# Side-chain replacements in a minibinder against a DUF3127 protein

The target was a DUF3127 domain-containing protein from Bacteroidota.

Target sequence: MSLELKGRLVQKLQKESGEGRNGRWEKQQFVIETQEQYPKKVCIVCWGDKISMLDSLNEGDQLNVSVNIESREYNSRWYTDVRAWRIERVAGEDPSPGELPGDFSQELPPPEIEDADTTDDLPF

Starting binder: SYYIEYYEFIDLYEREEDGETIYVFDFEATDNNGEKFLAWAGIDENGRVQYASTTEYYYGYVFLDFINDDMALDLFEKYQ

This is the structural model for those sequences.
């Protein structure tokens, strides 16, 4: 039904706001890294009230992000939005299958790596 | 400061998002310096603006704030 992107939260970018007579617009971008042999980063935007979805997330969290991807043409250019409307933290283990995707991505032994591979930065 | 001076309606379409019908309205907006840009907003079945975006990165919330004042309800009723 919905379009979903899965990945590990890499960073939350600086929240941006601008001035209008009513004070502010707000958006916040965040980047996930896909779970592929050669991981790809996807920058996704939250607008307005959806920014609160990011408040509970920490770098390293495994996410399932429901997105709307839509493009519009204007003045012979195409503009594409990747906009989050729902974010779920994936329950369970850190699947970091590509902790080093070039070397280990295809053969993640079941628990041996995860047991020892708790990142010092973030609990999973 | 920057603000939207007026807009022109371009299109309306609807879609389902997370079990709700969202009505998406496209506009050409004109700022107080005469610059034109495309903007769009998703409005739910209750007339609430759920999101907004623009071709010009810096105008998003200005457009959202502008539409939230009066126009979301007007657009919902006028082009429903």
């Amino acid at each position: 039904m919905s379009l979903e992107l899965k990945g590990r939260l890499v960073q939350k970018l600086q929240k941006e706001s601008g001035e209008g007579r009513n004070g502010r617009w707000e958006k916040q971008q965040f980047v996930i890294e896909t779970q592929e042999q050669y991981p790809k980063k996807v920058c996704i935007v939250c607008w307005g009230d959806k920014i609160s979805m990011l408040d509970s997330l920490n770098e390293g969290d495994q996410l399932n992000v429901s997105v709307n991807i839509e493009s519009r043409e204007y003045n012979s250019r195409w503009y594409t939005d990747v906009r989050a409307w729902r974010i779920e933290r994936v329950a369970g283990e850190d699947p970091s299958p590509g902790e080093l995707p070039g070397d280990f991505s295809q053969e993640l032994p079941p628990p041996e790596i995860e047991d020892a591979d708790t990142t010092d930065d973030l609990p999973f | 400061s920057y603000y939207i001076e007026y807009y022109e309606f371009i299109d309306l379409y609807e879609r389902e998002e997370d079990g709700e019908t969202i009505y998406v309205f496209d506009f050409e907006a004109t700022d107080n310096n005469g610059e034109k840009f495309l903007a769009w907003a998703g409005i739910d079945e209750n007339g609430r603006v759920q999101y907004a975006s623009t071709t010009e990165y810096y105008y998003g919330y200005v457009f959202l704030d502008f539409i939230n004042d009066d126009m979301a309800l007007d657009l919902f009723e006028k082009y429903q």

None of these binders was made or assayed, so every structure and outcome is a prediction.

## Variant 1: Arg15Asn

With Arg15Asn the modelled interaction got stronger, and the replacement was kept. On the binder's first strand, Arg15 had hydrogen-bonded to target Asn68 and formed a salt bridge with target Glu70, but it also lay near the target's positive Arg83. The shorter, neutral asparagine hydrogen-bonded to Glu70, so relief from repulsion probably outweighed the lost contacts.

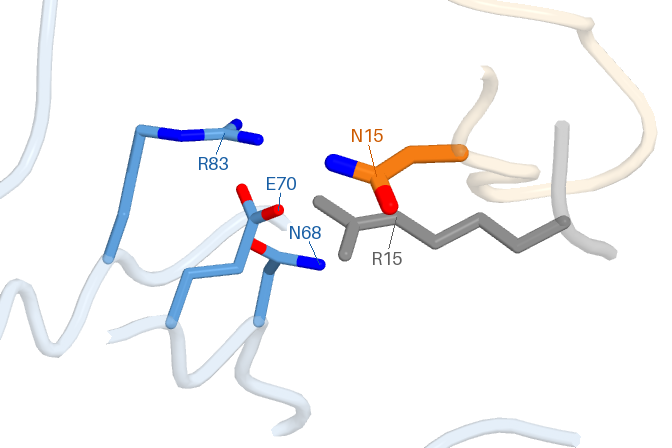
Arg15Asn near target Asn68, Glu70 and Arg83, with the old side chain gray, the new one orange and target residues blue. Throughout, dashed lines are the polar contacts of just the one model drawn; a bond that most other predictions lack is treated as absent in the text.

## Variant 2: Asn68Asp

Asn68Asp, in a binder loop, was predicted to be tolerated, scoring about level with the best design so far, and was not adopted. The asparagine had only grazed target Asn22, whereas the aspartate lay against target Arg21 and Asn22 and paired with the arginine's charge. These added contacts brought no evident benefit.

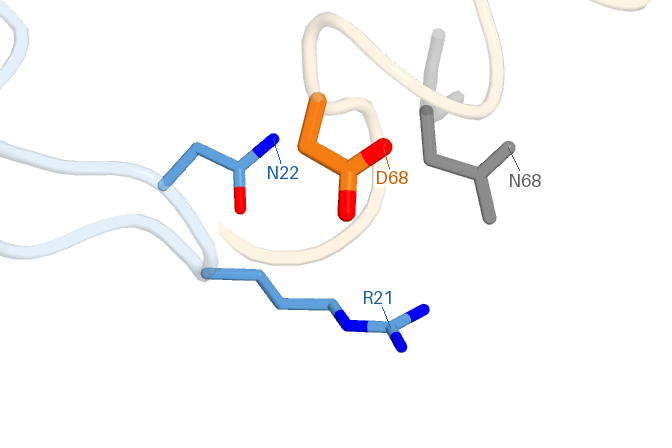
Binder Asn68Asp beside target Arg21 and Asn22.

## Variant 3: Thr55Ala + Gly60Met + Leu64Met

Thr55Ala + Gly60Met + Leu64Met came out ahead in the prediction, and all three were carried forward. In the binder's first helix, Gly60 had made no lasting contact, while Met60 reached target Trp25 and Lys27. Met64 rested on target Trp25 and Trp47, as leucine had. In the preceding loop, Ala55 kept threonine's contact with target Tyr79 but gave up Tyr74.

Flexible, nonpolar methionine suits a tryptophan ring, which made position 60 a plausible contributor, although this variant alone could not divide the credit.

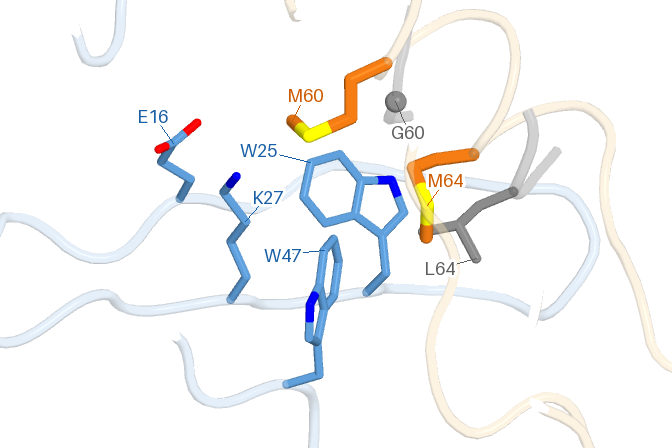
Gly60Met and Leu64Met near target Glu16, Trp25, Lys27 and Trp47, with the old binder laid onto the new pose.

## Variant 4: Tyr61Asp + Met64Leu

Tyr61Asp + Met64Leu was computed to be unfavorable and was dropped. Binder Tyr61 had hydrogen-bonded to target Glu16 and leaned on target Trp25; aspartate did neither. Leu64 still met both target tryptophans, but binder Met60 lost its hold on Trp25 and Lys27. Trading an aromatic ring for a small acid seemed the likelier cause, though it was not tried alone.

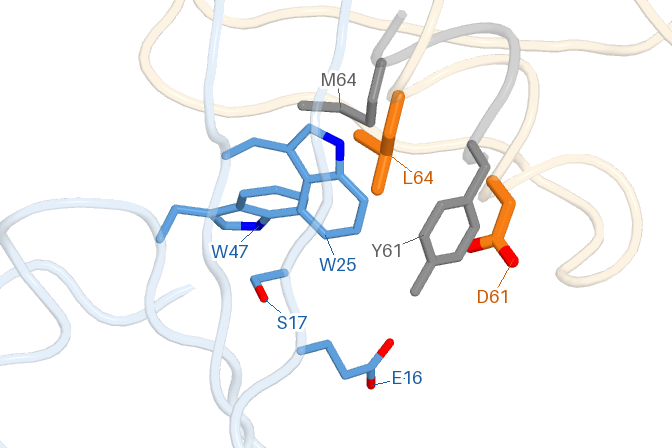
Tyr61Asp and Met64Leu with target Glu16, Ser17, Trp25 and Trp47.

## Variant 5: Asn68Asp

Tried on the updated binder, Asn68Asp scored above the best design so far and was retained. Here the binder's asparagine already touched target Arg21 and Asn22, and aspartate preserved both contacts while adding a salt bridge to Arg21. The same bridge had formed without benefit in variant 2, so its value may have depended on the intervening changes in and beside the first helix.

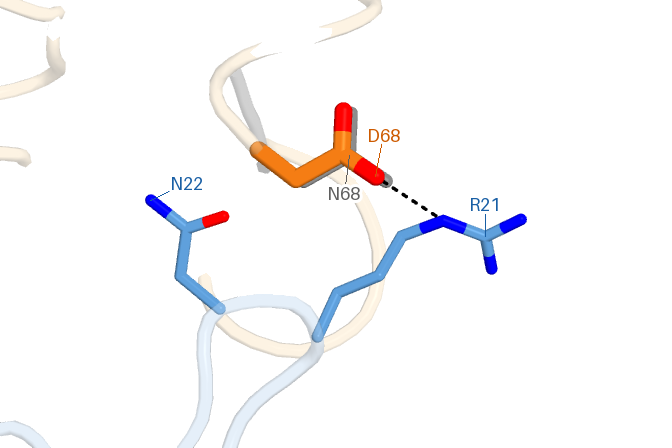
Binder Asn68Asp with target Arg21 and Asn22.

## Variant 6: Phe37Ile

Phe37Ile, on the binder's third strand, came out behind in the prediction and was discarded. Both residues only brushed target Tyr74, and binder Met60 even gained a contact with target Trp47. The interface contacts did not explain the decline.

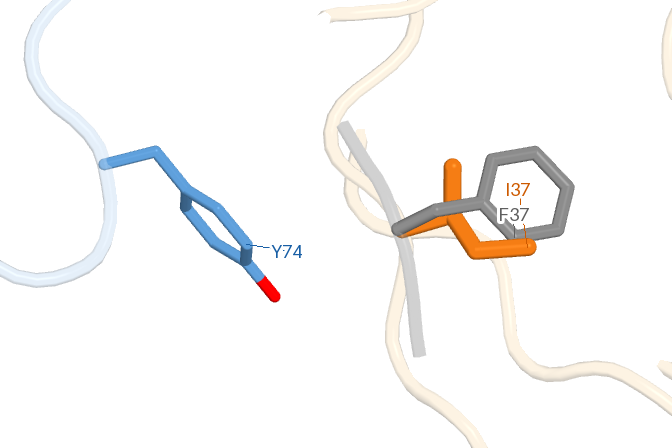
Phe37Ile next to target Tyr74.

## Variant 7: Met60Ser

The modelled interaction got weaker with Met60Ser, so methionine stayed. It had covered target Trp25 and Lys27, while the small, polar serine scarcely reached Lys27. A restored hydrogen bond from binder Tyr61 to target Glu16 did not compensate. This single replacement supported the idea that a long nonpolar side chain at position 60 had helped in variant 3.

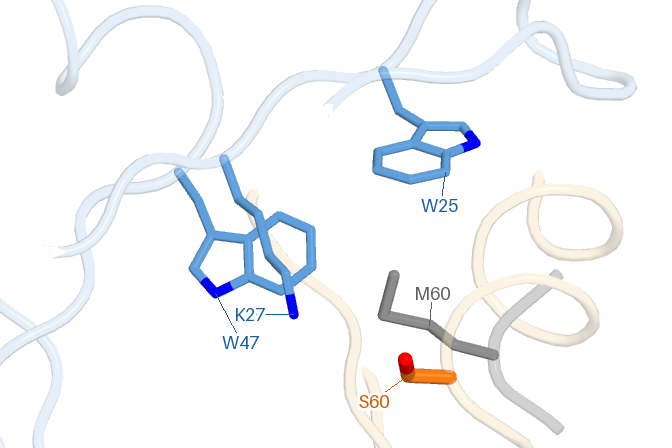
Met60Ser among target Trp25, Lys27 and Trp47.

## Variant 8: Ala52Gly

Ala52Gly was predicted to be severely damaging and was rejected. Ala52, on the binder's fourth strand, had made only marginal contact with target Trp47, yet with glycine the binder could not be placed reliably on the target. Glycine makes a backbone more flexible and tends to destabilize strands, so the cause may have lain in the binder's own fold.

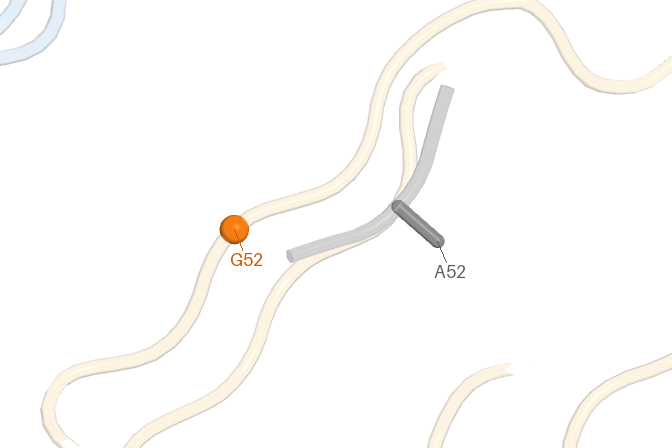
Ala52Gly, with the variant laid onto the earlier design's pose and no target residue close enough to draw.

## Variant 9: Asp65Tyr

Asp65Tyr was computed to be favorable and became part of the best design so far. From the binder's first helix, the aspartate had merely skimmed target Glu19, Gly20 and Arg21. Tyrosine settled against Gly20 and Arg21, and its backbone took over from binder Met64 in hydrogen-bonding to the backbone of Arg21. Binder Tyr61 also regained its bond to target Glu16. A broad ring probably gave this target loop more surface to rest on.

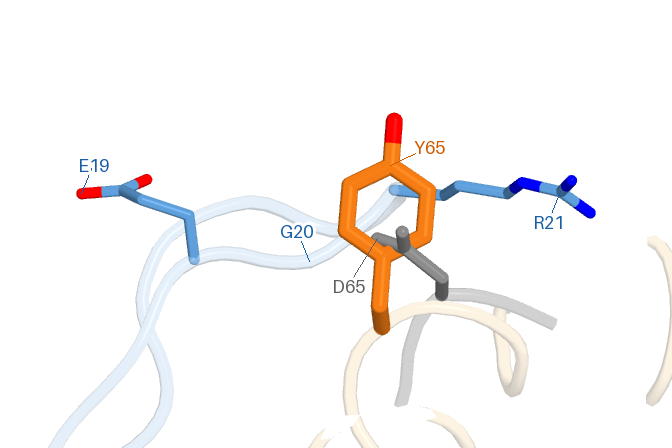
Asp65Tyr alongside target Glu19, Gly20 and Arg21.

## Variant 10: Tyr65Arg

Tyr65Arg scored below the best design so far, and tyrosine remained. Arginine made a backbone hydrogen bond with target Arg21 but lost the ring's packing against Gly20 and Arg21. Binder Asp68 recovered its salt bridge to Arg21, which had lapsed, without rescuing the variant. Length alone apparently could not substitute for an aromatic face.

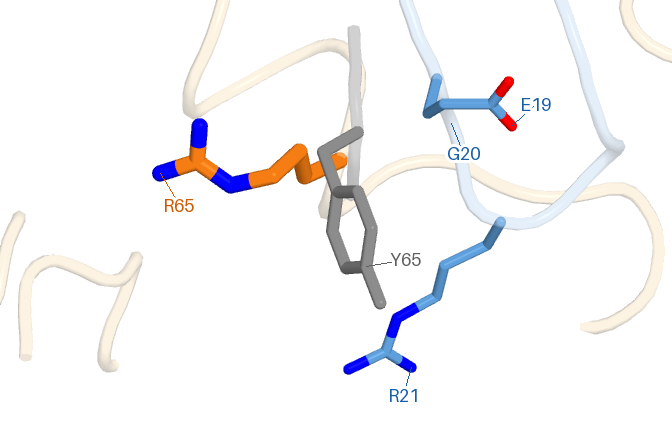
Tyr65Arg alongside target Glu19, Gly20 and Arg21.

## Variant 11: Asp18Tyr

Asp18Tyr was predicted to be damaging and was not kept. In the loop after the binder's first strand, aspartate had touched target Trp85, and tyrosine touched both Trp85 and Arg86. Elsewhere, binder Asp26 stopped packing against target Arg72. An acid may have suited the surroundings of the positive Arg86 better than a ring did, despite offering less surface.

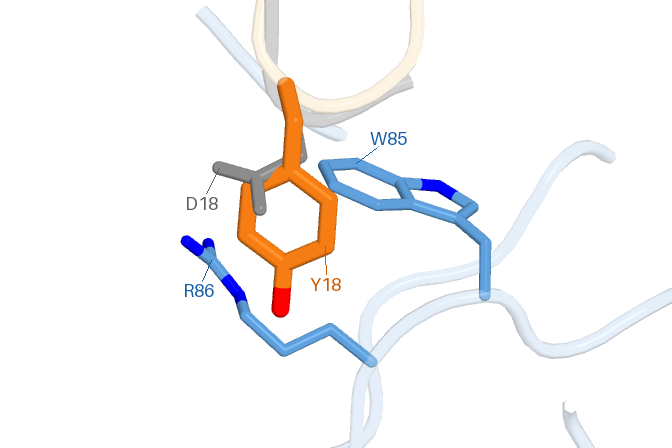
Asp18Tyr near target Trp85 and Arg86.

## Variant 12: Glu17Trp

Glu17Trp came out far behind in the prediction and was set aside. On the binder's first strand, glutamate had hydrogen-bonded to target Asn68, formed a salt bridge with Arg83 and lain against Trp85. Tryptophan touched all three, plus target Ala84, but made neither polar interaction. Binder Tyr13 and Asn15 also lost packing, suggesting that the bulky ring disturbed its strand as well as removing a charge pair.

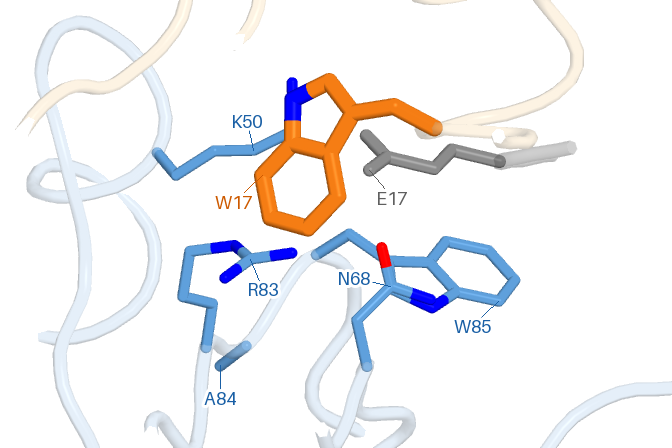
Glu17Trp among target Lys50, Asn68, Arg83, Ala84 and Trp85.

## Variant 13: Ser53Met

Ser53Met weakened the modelled interaction and went no further. Serine, on the binder's fourth strand, had hardly reached target Trp47, while methionine pressed against Trp47, Asp81 and Arg83. Meanwhile, the hydrogen bonds from binder Asn15 to target Glu70 and from binder Glu17 to target Asn68 disappeared. The added bulk may have nudged the first strand away from its partners.

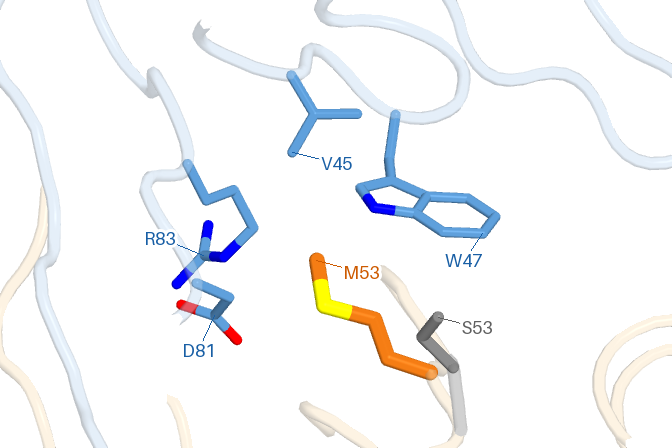
Ser53Met with target Val45, Trp47, Asp81 and Arg83.

## Variant 14: Phe37Lys + Ala52Leu

Phe37Lys + Ala52Leu scored far below the best design so far, and neither was kept. Binder Lys37 and its neighbor Lys36 gained backbone hydrogen bonds with target Tyr74, while Leu52, like alanine, only grazed target Trp47. However, binder Asn15 and Glu17 lost contacts with target Asn68, and binder Trp40 came off target Asp81. Both positions had been sensitive before, so either replacement could have distorted the binder's sheet.

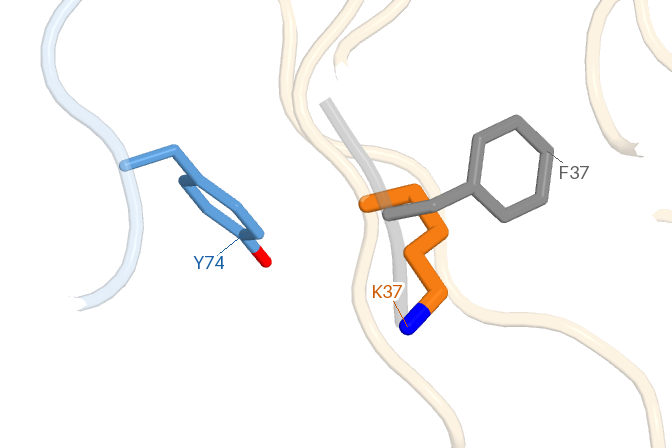
Phe37Lys beside target Tyr74.

## Variant 15: Tyr13Arg + Glu17Gln + Asp18Phe

Tyr13Arg + Glu17Gln + Asp18Phe was computed to be highly unfavorable and was rejected. Binder Tyr13 had hydrogen-bonded to target Glu70 and Arg72; arginine formed a salt bridge with Glu70 but brought a like charge near Arg72. Gln17 reduced the salt bridge with target Arg83 to a hydrogen bond and lost the bond to target Asn68. Phe18 touched target Trp85, as aspartate had. All three made the binder more positive opposite an arginine-rich surface, a plausible shared cause.

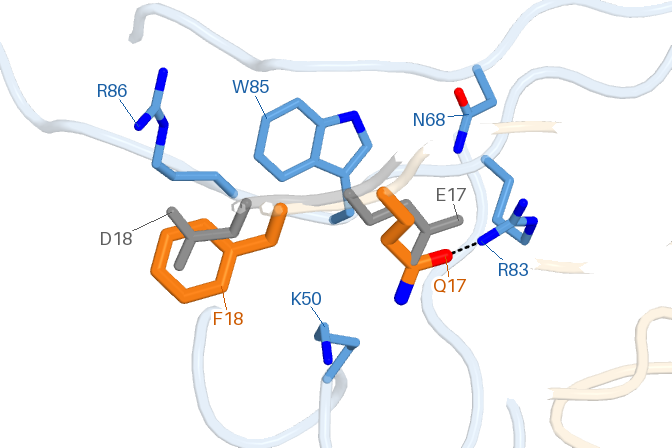
Glu17Gln and Asp18Phe near target Lys50, Asn68, Arg83, Trp85 and Arg86.

## Variant 16: Ser53Asp + Leu73Lys

Ser53Asp + Leu73Lys was predicted to be advantageous, and both were carried forward. Binder Asp53 lay against target Trp47 and formed a salt bridge with target Lys27, despite sitting near the target's negative Asp81. Unlike methionine, this short acid left the first strand's hydrogen bonds intact. Position 73, in the binder's second helix, had no persistent target contact with either side chain. The new salt bridge was the more visible explanation, but a contribution from Lys73 could not be excluded.

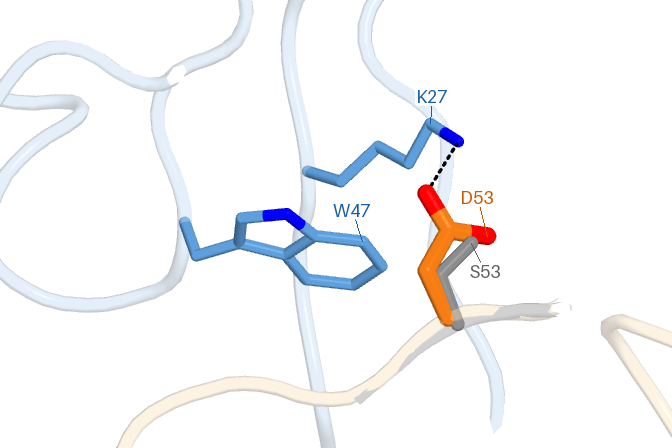
Ser53Asp with target Lys27 and Trp47.

## Variant 17: Asp18Trp

The modelled interaction got much weaker with Asp18Trp, so aspartate stayed. In the best design so far, binder Asp18 touched target Trp85 and formed a salt bridge with Arg86, and tryptophan retained only the Trp85 contact. Binder Asp69 also lost a backbone hydrogen bond with target Asn22. As with tyrosine, ring surface appeared to be a poor exchange for negative charge here.

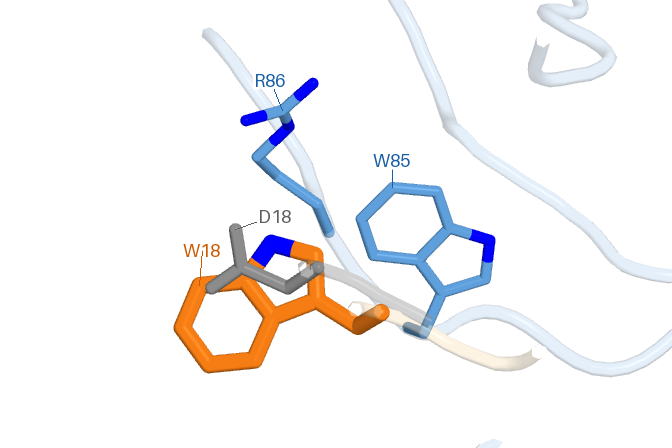
Asp18Trp near target Trp85 and Arg86.

## Variant 18: Val49Ser

Val49Ser came out behind in the prediction and was dropped. Valine, in a binder loop, had lightly touched target Asn22, whereas serine made no consistent contact. Binder Trp40 gained a hydrogen bond to target Asp81, but binder Tyr13 lost one to target Glu70 and binder Asp68 came off Asn22. These scattered changes suggested an indirect effect on how the binder sat.

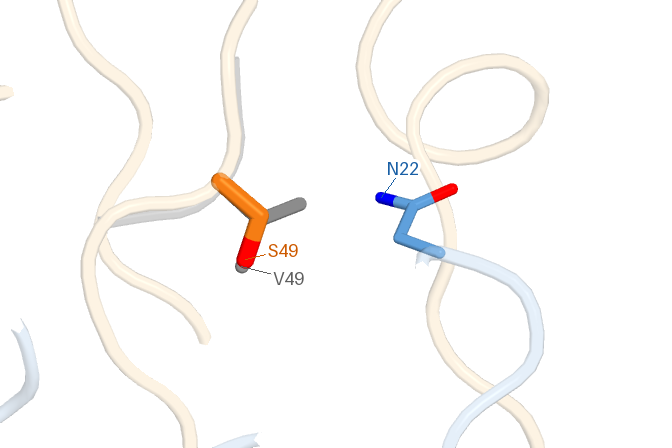
Val49Ser next to target Asn22.

## Variant 19: Phe9Ile + Thr54Val

Phe9Ile + Thr54Val scored below the best design so far and was not adopted. Neither position, on the binder's first and fourth strands, engaged the target steadily before or after. Among several shifts elsewhere, binder Tyr61 lost its hydrogen bond to target Glu16 and binder Met64 left target Trp47. Changes in the sheet may have repositioned the helix, though no direct contact explained the result.

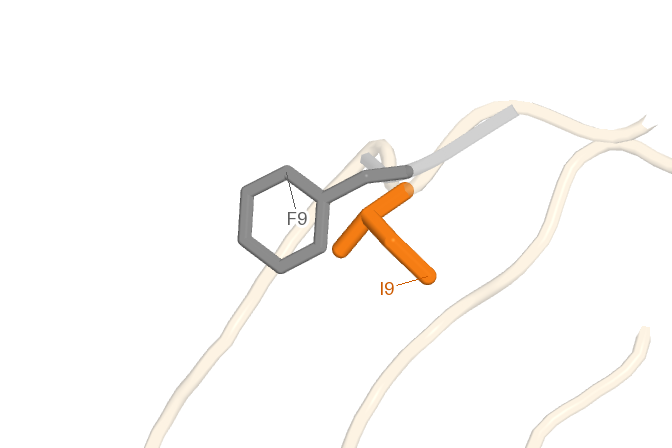
Phe9Ile, with no target residue close enough to draw.

## The best design and what the target favored

The best design overall was variant 16, which scored far above the starting binder and had a confidently predicted interface. It carried Arg15Asn + Ser53Asp + Thr55Ala + Gly60Met + Leu64Met + Asp65Tyr + Asn68Asp + Leu73Lys.

Final binder: SYYIEYYEFIDLYENEEDGETIYVFDFEATDNNGEKFLAWAGIDENGRVQYADTAEYYYMYVFMYFIDDDMAKDLFEKYQ

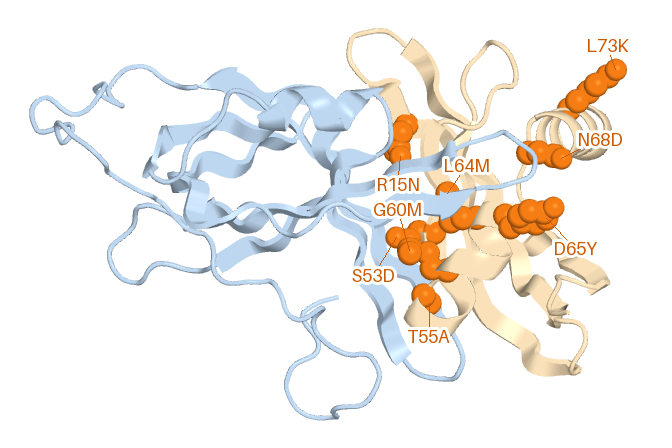
The whole final complex, with the target pale blue, the binder pale orange and side chains that differ from the start as orange spheres.

Along the binder's sheet and adjoining loops, the predictions favored acids facing the target's positive residues: Glu17 with target Arg83, Asp18 with Arg86, Asp26 with Arg72 and probably Asp53 with Lys27. Opposite target Glu70, which had arginines nearby, they favored neutral hydrogen-bonding side chains, Asn15 and probably Tyr13. Binder Glu28, Leu38, Trp40, Tyr51, Tyr57 and Asp69 also carried the interface but, like Asp26, were never varied.

On the binder's first helix, the predictions favored large nonpolar or aromatic side chains: Met60, Tyr61 and Met64 around target Trp25 and Trp47, and Tyr65 against target Gly20 and Arg21. An aspartate at binder position 68, beside Arg21, helped only in the later background.

The predictions argued against aromatic bulk at binder positions 17 and 18, positive charge near target arginines, methionine at 53 and small polar residues at 60 or 61. They also favored leaving binder Phe37, Val49 and Ala52 alone, since replacing each was unfavorable even though they hardly met the target.